The target was a WGR domain-containing protein from Candidatus Bandiella numerosa, possibly just one domain of it.

Target sequence: MTNSLKYKAKYSSALPVIQSHLWKRYYFESKDRYYIVILQQDLFHEWSIIKCYGGKDNKLGNLIIQSCDSYDEAINEIEEIKKTRKAHKYVLKYRK

The binder was a nanobody of 122 residues, numbered here sequentially along its chain.

Starting sequence: QVQLQESGGGLVQAGGSLRLSCAASGSTSNLGAMGWYRQAPGKEREFVATISRGGTTNYADSVKGRFTISRDNAKNTVYLQMNSLKPEDTAVYYCAVKVLYSPGSSLYDTYWGQGTQVTVSS

Co-folded model of the target and the binder:
Amino acid sequence: MTNSLKYKAKYSSALPVIQSHLWKRYYFESKDRYYIVILQQDLFHEWSIIKCYGGKDNKLGNLIIQSCDSYDEAINEIEEIKKTRKAHKYVLKYRK
Amino acid sequence: QVQLQESGGGLVQAGGSLRLSCAASGSTSNLGAMGWYRQAPGKEREFVATISRGGTTNYADSVKGRFTISRDNAKNTVYLQMNSLKPEDTAVYYCAVKVLYSPGSSLYDTYWGQGTQVTVSS
């Protein structure tokens, strides 16, 4: 368990350098699996991609938090994730 | 794997100054961004300031112009210089440090200190 899992409540506060209009959430799924991708700034206001994925019937999923050097780098990574999920037969079901 | 030790808190009159320190020890070869948060009684923990590995800083509006964050990478230590303190700055101050899994890794964990009390009397 990582300390990063303890901060979801803190992301609700208005921070002065947070650009929340650029935050994104993507929900991909296949028949038996899900893959959630969240683009947001972390506690240090740096761009992060949070990946949460696993089997729909399995409460044990995977969580990966990836730091990015810039917004542009994060967007490029999101586009690569979209390509990979489509190649692995996931369908984007939801985007915010 | 990383231990954080805050120091420098205490009691000070309004208008005074304090300097907080947070030293990281243990597996410190891959420290990333560092920062300070604070929590007053009955309130949620709130952002104060952050500093990137490269020295880029960010501040909460409530502390801009009064607080300065800095870091010494050779000592793996982050500092918060707090000037013109107000009673509303009274809180437990926590340092936080991003620790990368390896050199060049984008994967990381966040570590927190145990906190240091700052009390500003009127």
């Amino acid at each position: 368990m990582t300390n990063s899992l303890k901060y979801k409540a803190k992301y609700s506060s208005a921070l002065p350098v947070i650009q929340s209009h650029l935050w994104k959430r993507y929900y991909f799924e296949s028949k038996d699996r899900y893959y959630i991708v969240i683009l947001q700034q972390d506690l240090f206001h740096e761009w992060s991609i949070i990946k949460c994925y696993g089997g729909k019937d399995n409460k044990l999923g995977n969580l990966i938090i990836q730091s990015c050097d810039s917004y542009d780098e994060a967007i490029n990574e999101i586009e690569e994730i979209k390509k990979t999920r489509k190649a692995h037969k996931y369908v984007l079901k939801y985007r915010k | 794997q990383v231990q954080l030790q805050e120091s420098g808190g205490g009691l000070v009159q309004a208008g005074g100054s304090l300097r907080l320190s947070c030293a990281a020890s243990g597996s410190t070869s891959n420290l990333g961004a560092m920062g300070w948060y604070r929590q007053a009684p009955g309130k949620e923990r709130e952002f104060v300031a952050t500093i990137s590995r490269g020295g880029t800083t960010n501040y909460a509006d409530s502390v801009k112009g009064r607080f300065t964050i800095s870091r010494d990478n050779a000592k793996n230590t982050v500092y918060l210089q707090m000037n013109s303190l107000k009673p509303e700055d009274t809180a437990v101050y926590y340092c936080a440090v991003k620790v990368l899994y390896s050199p060049g890794s984008s994967l990381y964990d966040t570590y927190w200190g145990q906190g240091t009390q700052v009390t500003v009397s009127s």

The site centred on target L43 and F44, in a loop flanked by the acidic D42 and E46, and extended to a strand running from I64 to S67. The nanobody met the loop with framework and CDR residues, and the strand with CDR3. All structures and binding effects described here came from computation, and none was measured.

## Variant 1

The first mutations were S to K at position 106 and T to N at position 110, and predicted binding was stronger. K106 kept the backbone hydrogen bond to target S67, while adding packing on Q66 and salt bridges to the acidic D69 and E73. As the pose shifted, position 110 moved from target F44 to L43. Charge pairing plausibly helped, though neither mutation was isolated. This variant became the incumbent.

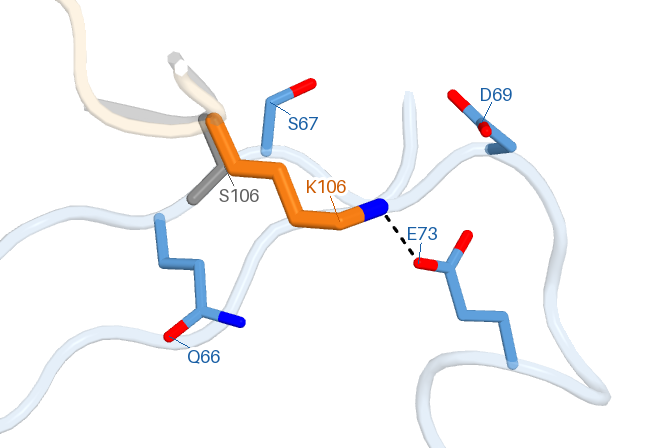
S to K at position 106, with the old side chain gray, the new one orange, and target Q66, S67, D69 and E73 blue. These views use one predicted model apiece and draw its polar contacts as dashes; the text goes by what most predictions agree on, which may be fewer bonds.

## Variant 2

With N to D at position 110, predicted binding was essentially unchanged. Both side chains rested on target L43, suggesting that their shared shape mattered more than charge. The incumbent kept N110.

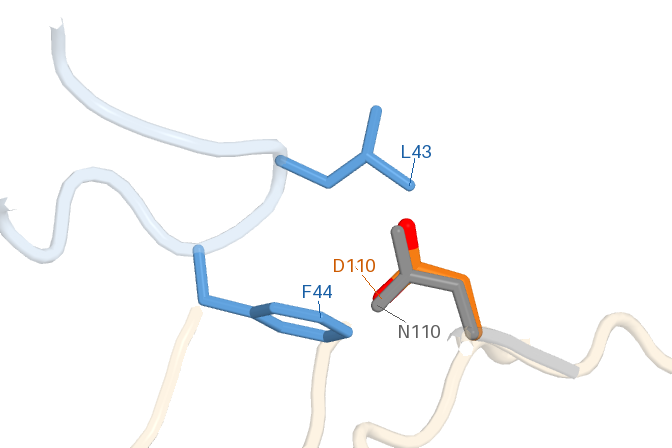
N to D at position 110, beside target L43 and F44.

## Variant 3

Y to V at position 108 made a far better predicted binder. The tyrosine had hydrogen-bonded to target D42 and lain across I65, Q66 and S67. Valine kept the packing on I65 and formed a backbone hydrogen bond with it, while binder K98 regained a hydrogen bond to target S67 lost in variant 1. A small, beta-branched residue probably let CDR3 pair more closely with the target strand. V108 joined the incumbent.

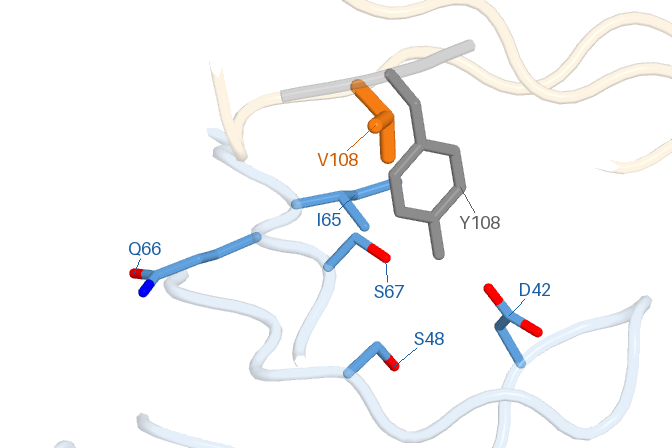
Y to V at position 108, with target D42, S48 and I65 to S67.

## Variant 4

Next came T to I at position 50, N to L at position 58 and V to I at position 97. Predicted binding was much weaker. The pose moved, and I50 reached target H45 as well as F44, but L58 lost the asparagine's hydrogen bond to H45 and its packing on V17. I97, like valine, only grazed target F44. Losing the polar bond may have contributed, and the set was dropped.

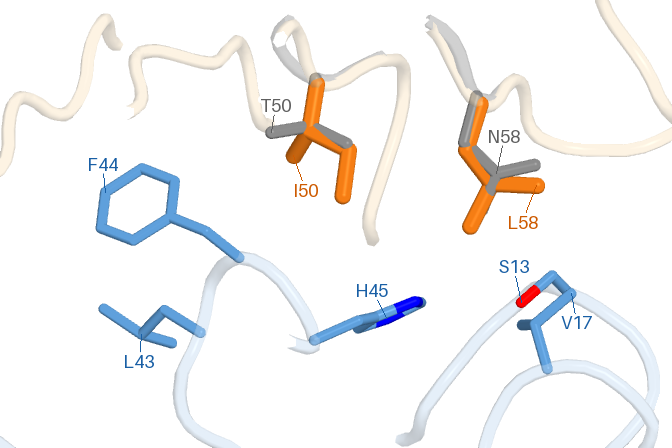
T to I at position 50 and N to L at position 58 near target V17, F44 and H45, with the old binder overlaid on the new pose.

## Variant 5

N to G at position 110 was expected to reduce affinity sharply. Without a side chain, this position lost its hold on target L43, and the pose shifted. Binder V108 picked up target S67, apparently too little to offset the lost packing or glycine's flexibility. N110 stayed.

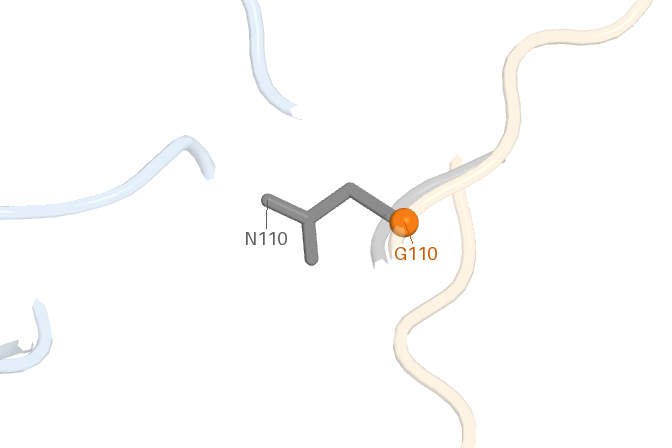
N to G at position 110, with the old binder overlaid on the new pose and no target residue near enough to draw.

## Variant 6

Pairing G to I at position 35 with V to T at position 108 gave a far poorer predicted binder. No reliable pose emerged, so the new contacts were unknown. Isoleucine added bulk where glycine had skimmed target F44, and threonine put a hydroxyl where valine had met the hydrophobic I65. Either could have hurt, and neither was kept.

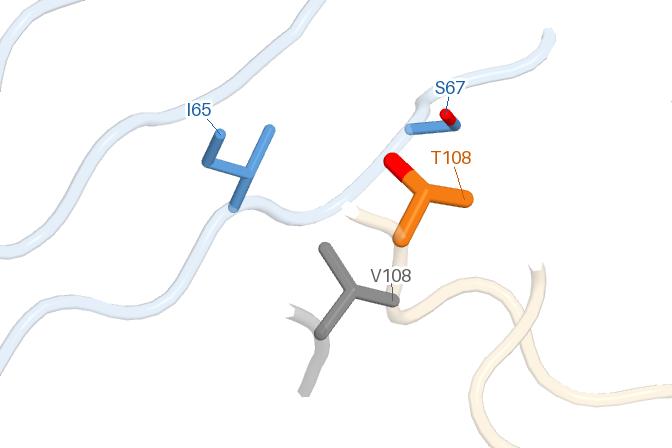
V to T at position 108, with target I65 and S67.

## Variant 7

Three mutations followed: V to D at position 97, K to L at position 106 and L to I at position 107. Predicted binding was greatly reduced, and the complex could not be modelled confidently. Leucine could not replace the lysine's salt bridges to target D69 and E73, isoleucine reshaped a side chain that had packed on I64 and Q66, and aspartate brought charge to a possibly buried spot. The cause remained unresolved, and the incumbent stood.

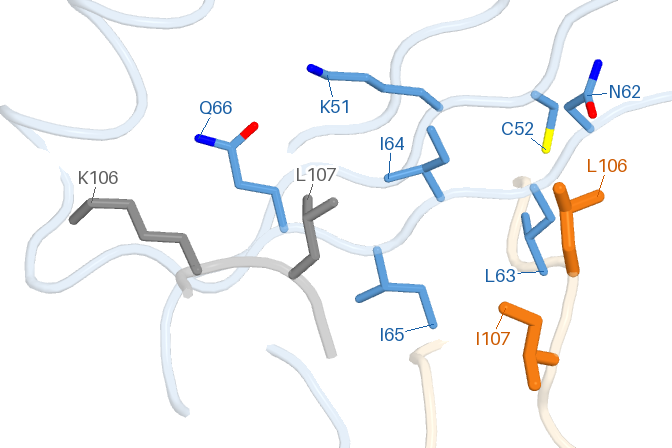
K to L at position 106 and L to I at position 107, overlaid on the earlier pose near target I64, I65 and Q66.

## Variant 8

For N to H at position 58, K to S at position 106 and V to Y at position 108, predicted binding was much weaker. H58 still touched target V17 but lost the hydrogen bond to H45. S106 held the backbone of target S67 without the salt bridges, and Y108 packed broadly but gave up the backbone bond to I65. That last loss mirrored variant 3, though all three mutations could have contributed. None was retained.

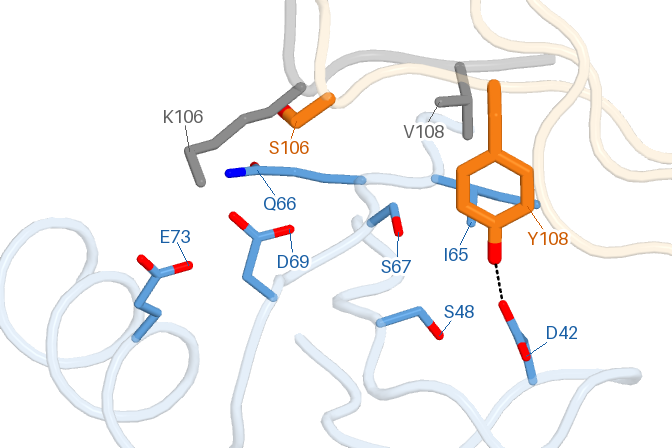
V to Y at position 108 and K to S at position 106, with target I65 to S67, D69 and E73.

## Variant 9

T to K at position 50, together with S to P at position 52, was expected to reduce affinity substantially. In a shifted pose, K50 lay against target L15 and F44, hydrophobic company for a charged residue, and P52 lost the serine's faint contact with E46. Binder N58 also left target V17, and binder L107 left I64, suggesting a disturbance across the interface. The pair was set aside.

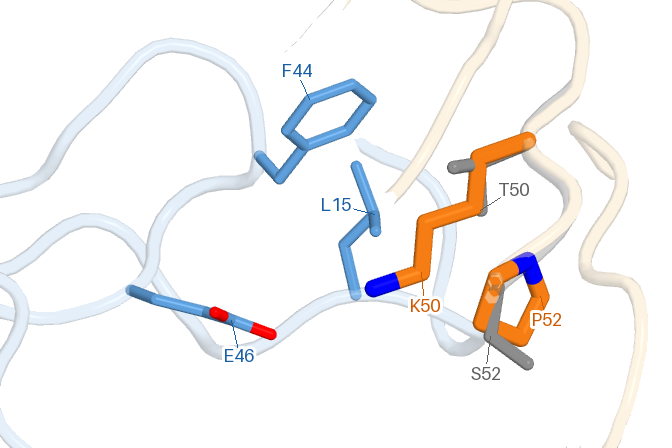
T to K at position 50 and S to P at position 52 near target L15, F44 and E46, with the old binder overlaid on the new pose.

## Variant 10

S to R at position 52 and A to I at position 96 yielded a poorer predicted binder. R52 formed a salt bridge with target E46, and I96 extended its packing from F44 to L43. However, binder N58 lost target V17, and binder N110 lost L43. The larger side chains may have crowded out existing contacts, and the incumbent remained.

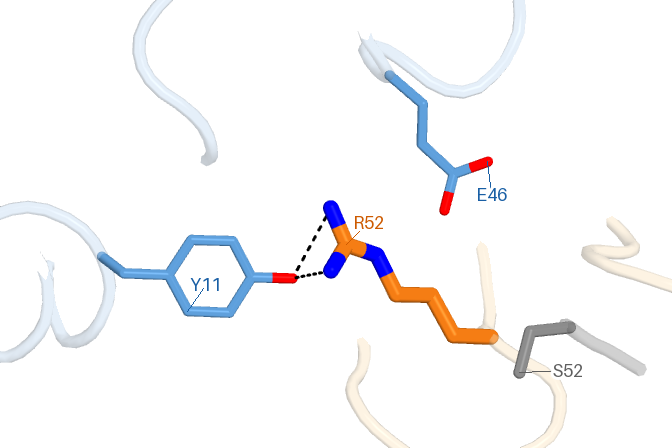
S to R at position 52, with target Y11 and E46.

## Variant 11

The mutations here were A to E at position 33, G to L at position 35 and L to F at position 107. Predicted binding was far weaker, with no trustworthy pose to inspect. The small A33 and G35 had sat by target F44, and L107 on I64 and Q66. Every replacement was larger, so crowding was a possible explanation. All were discarded.

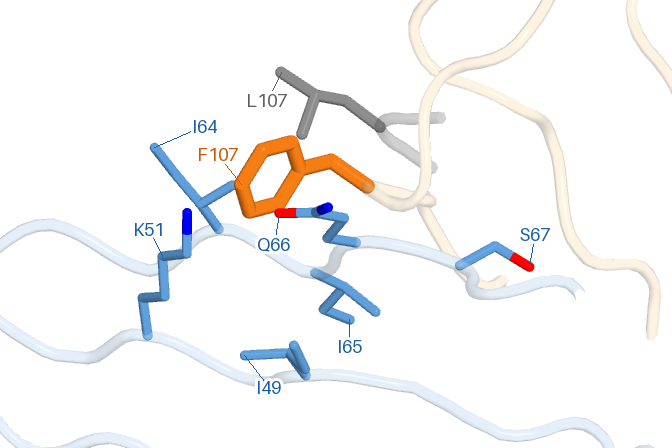
L to F at position 107, overlaid on the earlier pose near target I64 to S67.

## Variant 12

Combining G to Q at position 35 and L to P at position 107 greatly reduced predicted binding. Again the placement was uncertain. Glutamine may not have fitted beside target F44, and proline may have distorted the CDR3 stretch lying along I64 to S67. The incumbent was kept.

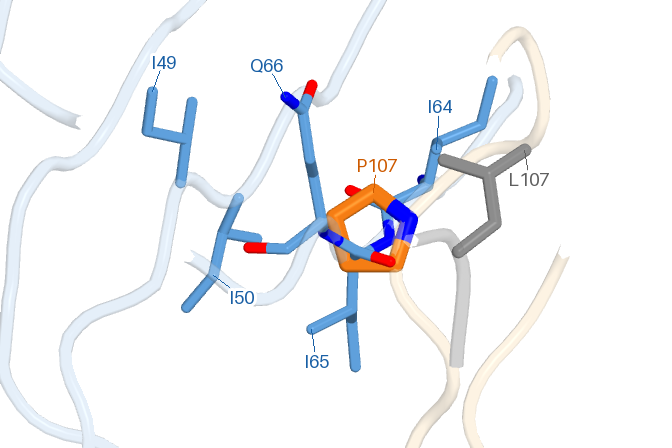
L to P at position 107, overlaid on the earlier pose near target I64, I65 and Q66.

## Variant 13

V to T at position 97 left predicted binding about the same. These similarly shaped residues both only brushed target F44, which probably explained the tolerance, although binder N58 lost its packing on target V17. V97 stayed.

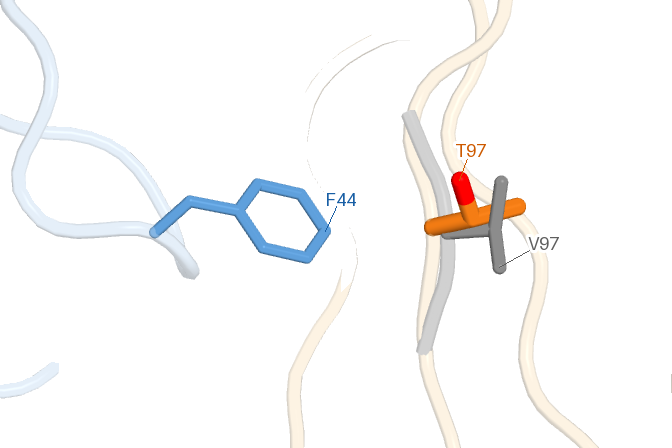
V to T at position 97 near target F44, with the old binder overlaid on the new pose.

## Variant 14

With V to I at position 108, predicted binding was weaker. Isoleucine preserved both the backbone bond and the packing with target I65, but neighbouring binder L107 lost target Q66. One extra methyl group may have been enough to unsettle the fit, and valine was retained.

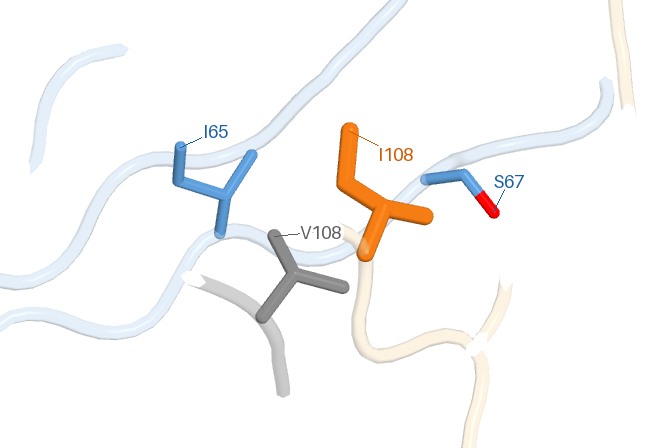
V to I at position 108, with target I65 and S67.

## Variant 15

N to D at position 58, L to P at position 100 and Y to L at position 101 together improved predicted binding. D58 kept the asparagine's packing on target V17 and hydrogen bond to H45. Positions 100 and 101 made no lasting target contact before or after, while binder V108 gained packing on target S67. Aspartate might have strengthened the histidine interaction, or proline might have stiffened CDR3, but the contacts did not settle the question. All three entered the incumbent.

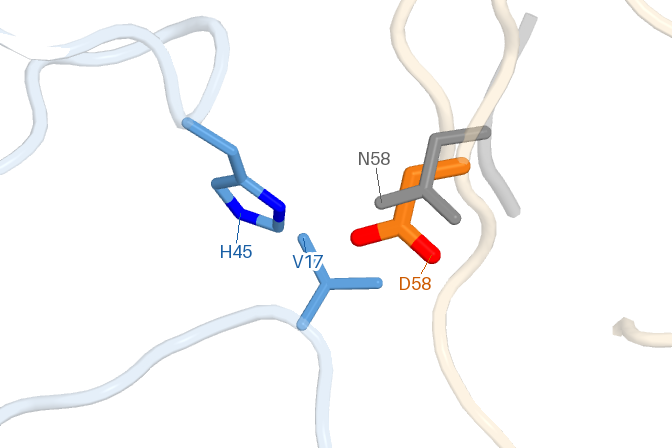
N to D at position 58, with target V17 and H45.

## Variant 16

N to L at position 110 was expected to reduce affinity. Leucine packed on target F44 instead of L43, so greater hydrophobicity did not help. Alongside the aspartate and glycine results, this suggested a preference for a compact polar side chain resting on L43. N110 remained.

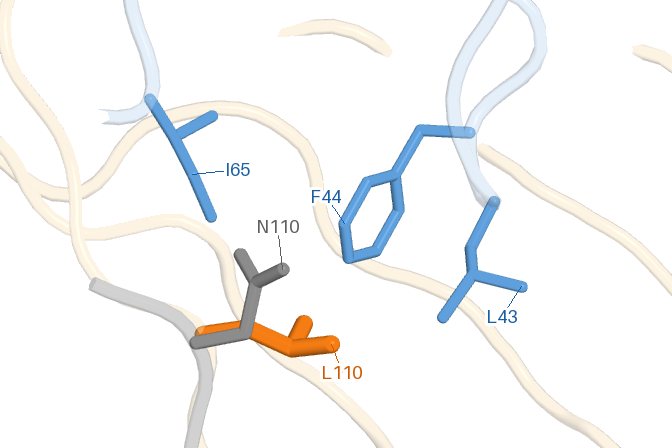
N to L at position 110, with target L43, F44 and I65.

## Variant 17

A to F at position 33 with A to V at position 96 made a poorer predicted binder. Both still packed on target F44, and F33 also reached E46. But binder K98 lost its salt bridge to target E46, perhaps disrupted by the ring, and binder V108 lost target S67. Both alanines were kept.

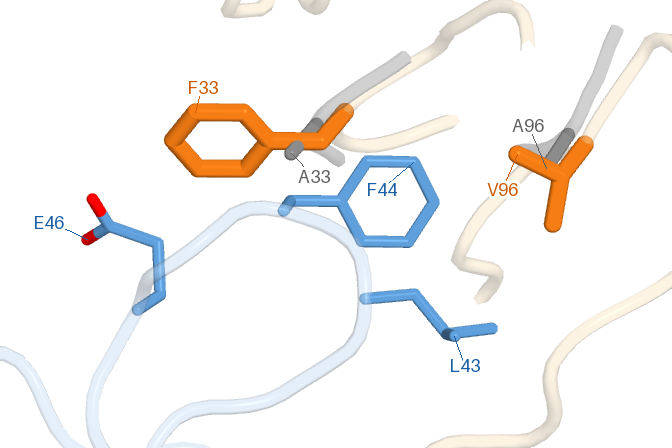
A to F at position 33 and A to V at position 96, with target L43, F44 and E46.

## The best design and the target's preferences

Variant 15 was the best overall, a far better predicted binder than the start, with a confidently modelled interface. It carried the new residues D58, P100, L101, K106, V108 and N110.

Final sequence: QVQLQESGGGLVQAGGSLRLSCAASGSTSNLGAMGWYRQAPGKEREFVATISRGGTTDYADSVKGRFTISRDNAKNTVYLQMNSLKPEDTAVYYCAVKVPLSPGSKLVDNYWGQGTQVTVSS

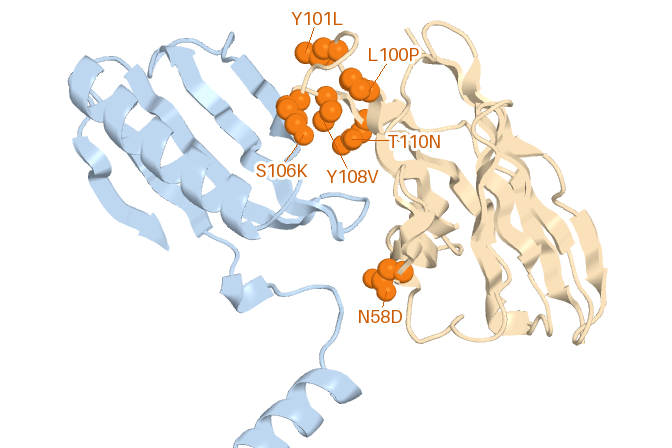
The final complex, with the target pale blue, the binder pale orange, and side chains differing from the start as orange spheres.

The predictions favored a close fit around the target loop. Binder A33, T50, A96 and K98 surrounded target F44, while Y37, W112 and N110 held L43. Position 110 did best with asparagine or aspartate. Binder K98, never mutated, paired with target D42 and E46, and a small hydrogen-bonding residue at position 58 suited target H45.

Along the target strand, the predictions favored backbone pairing from binder positions 106 and 108, with lysine at 106 reaching target D69, leucine at 107 on I64 and Q66, and valine at 108 on I65. Valine had the clearest support, outperforming tyrosine and isoleucine in single mutations.

They disfavored glycine or leucine at position 110 and anything tried that was larger than valine at 108. Added bulk at positions 33, 35, 50 and 96, around target F44, also consistently accompanied weaker predicted binding, although those mutations were only ever tested in combination with others.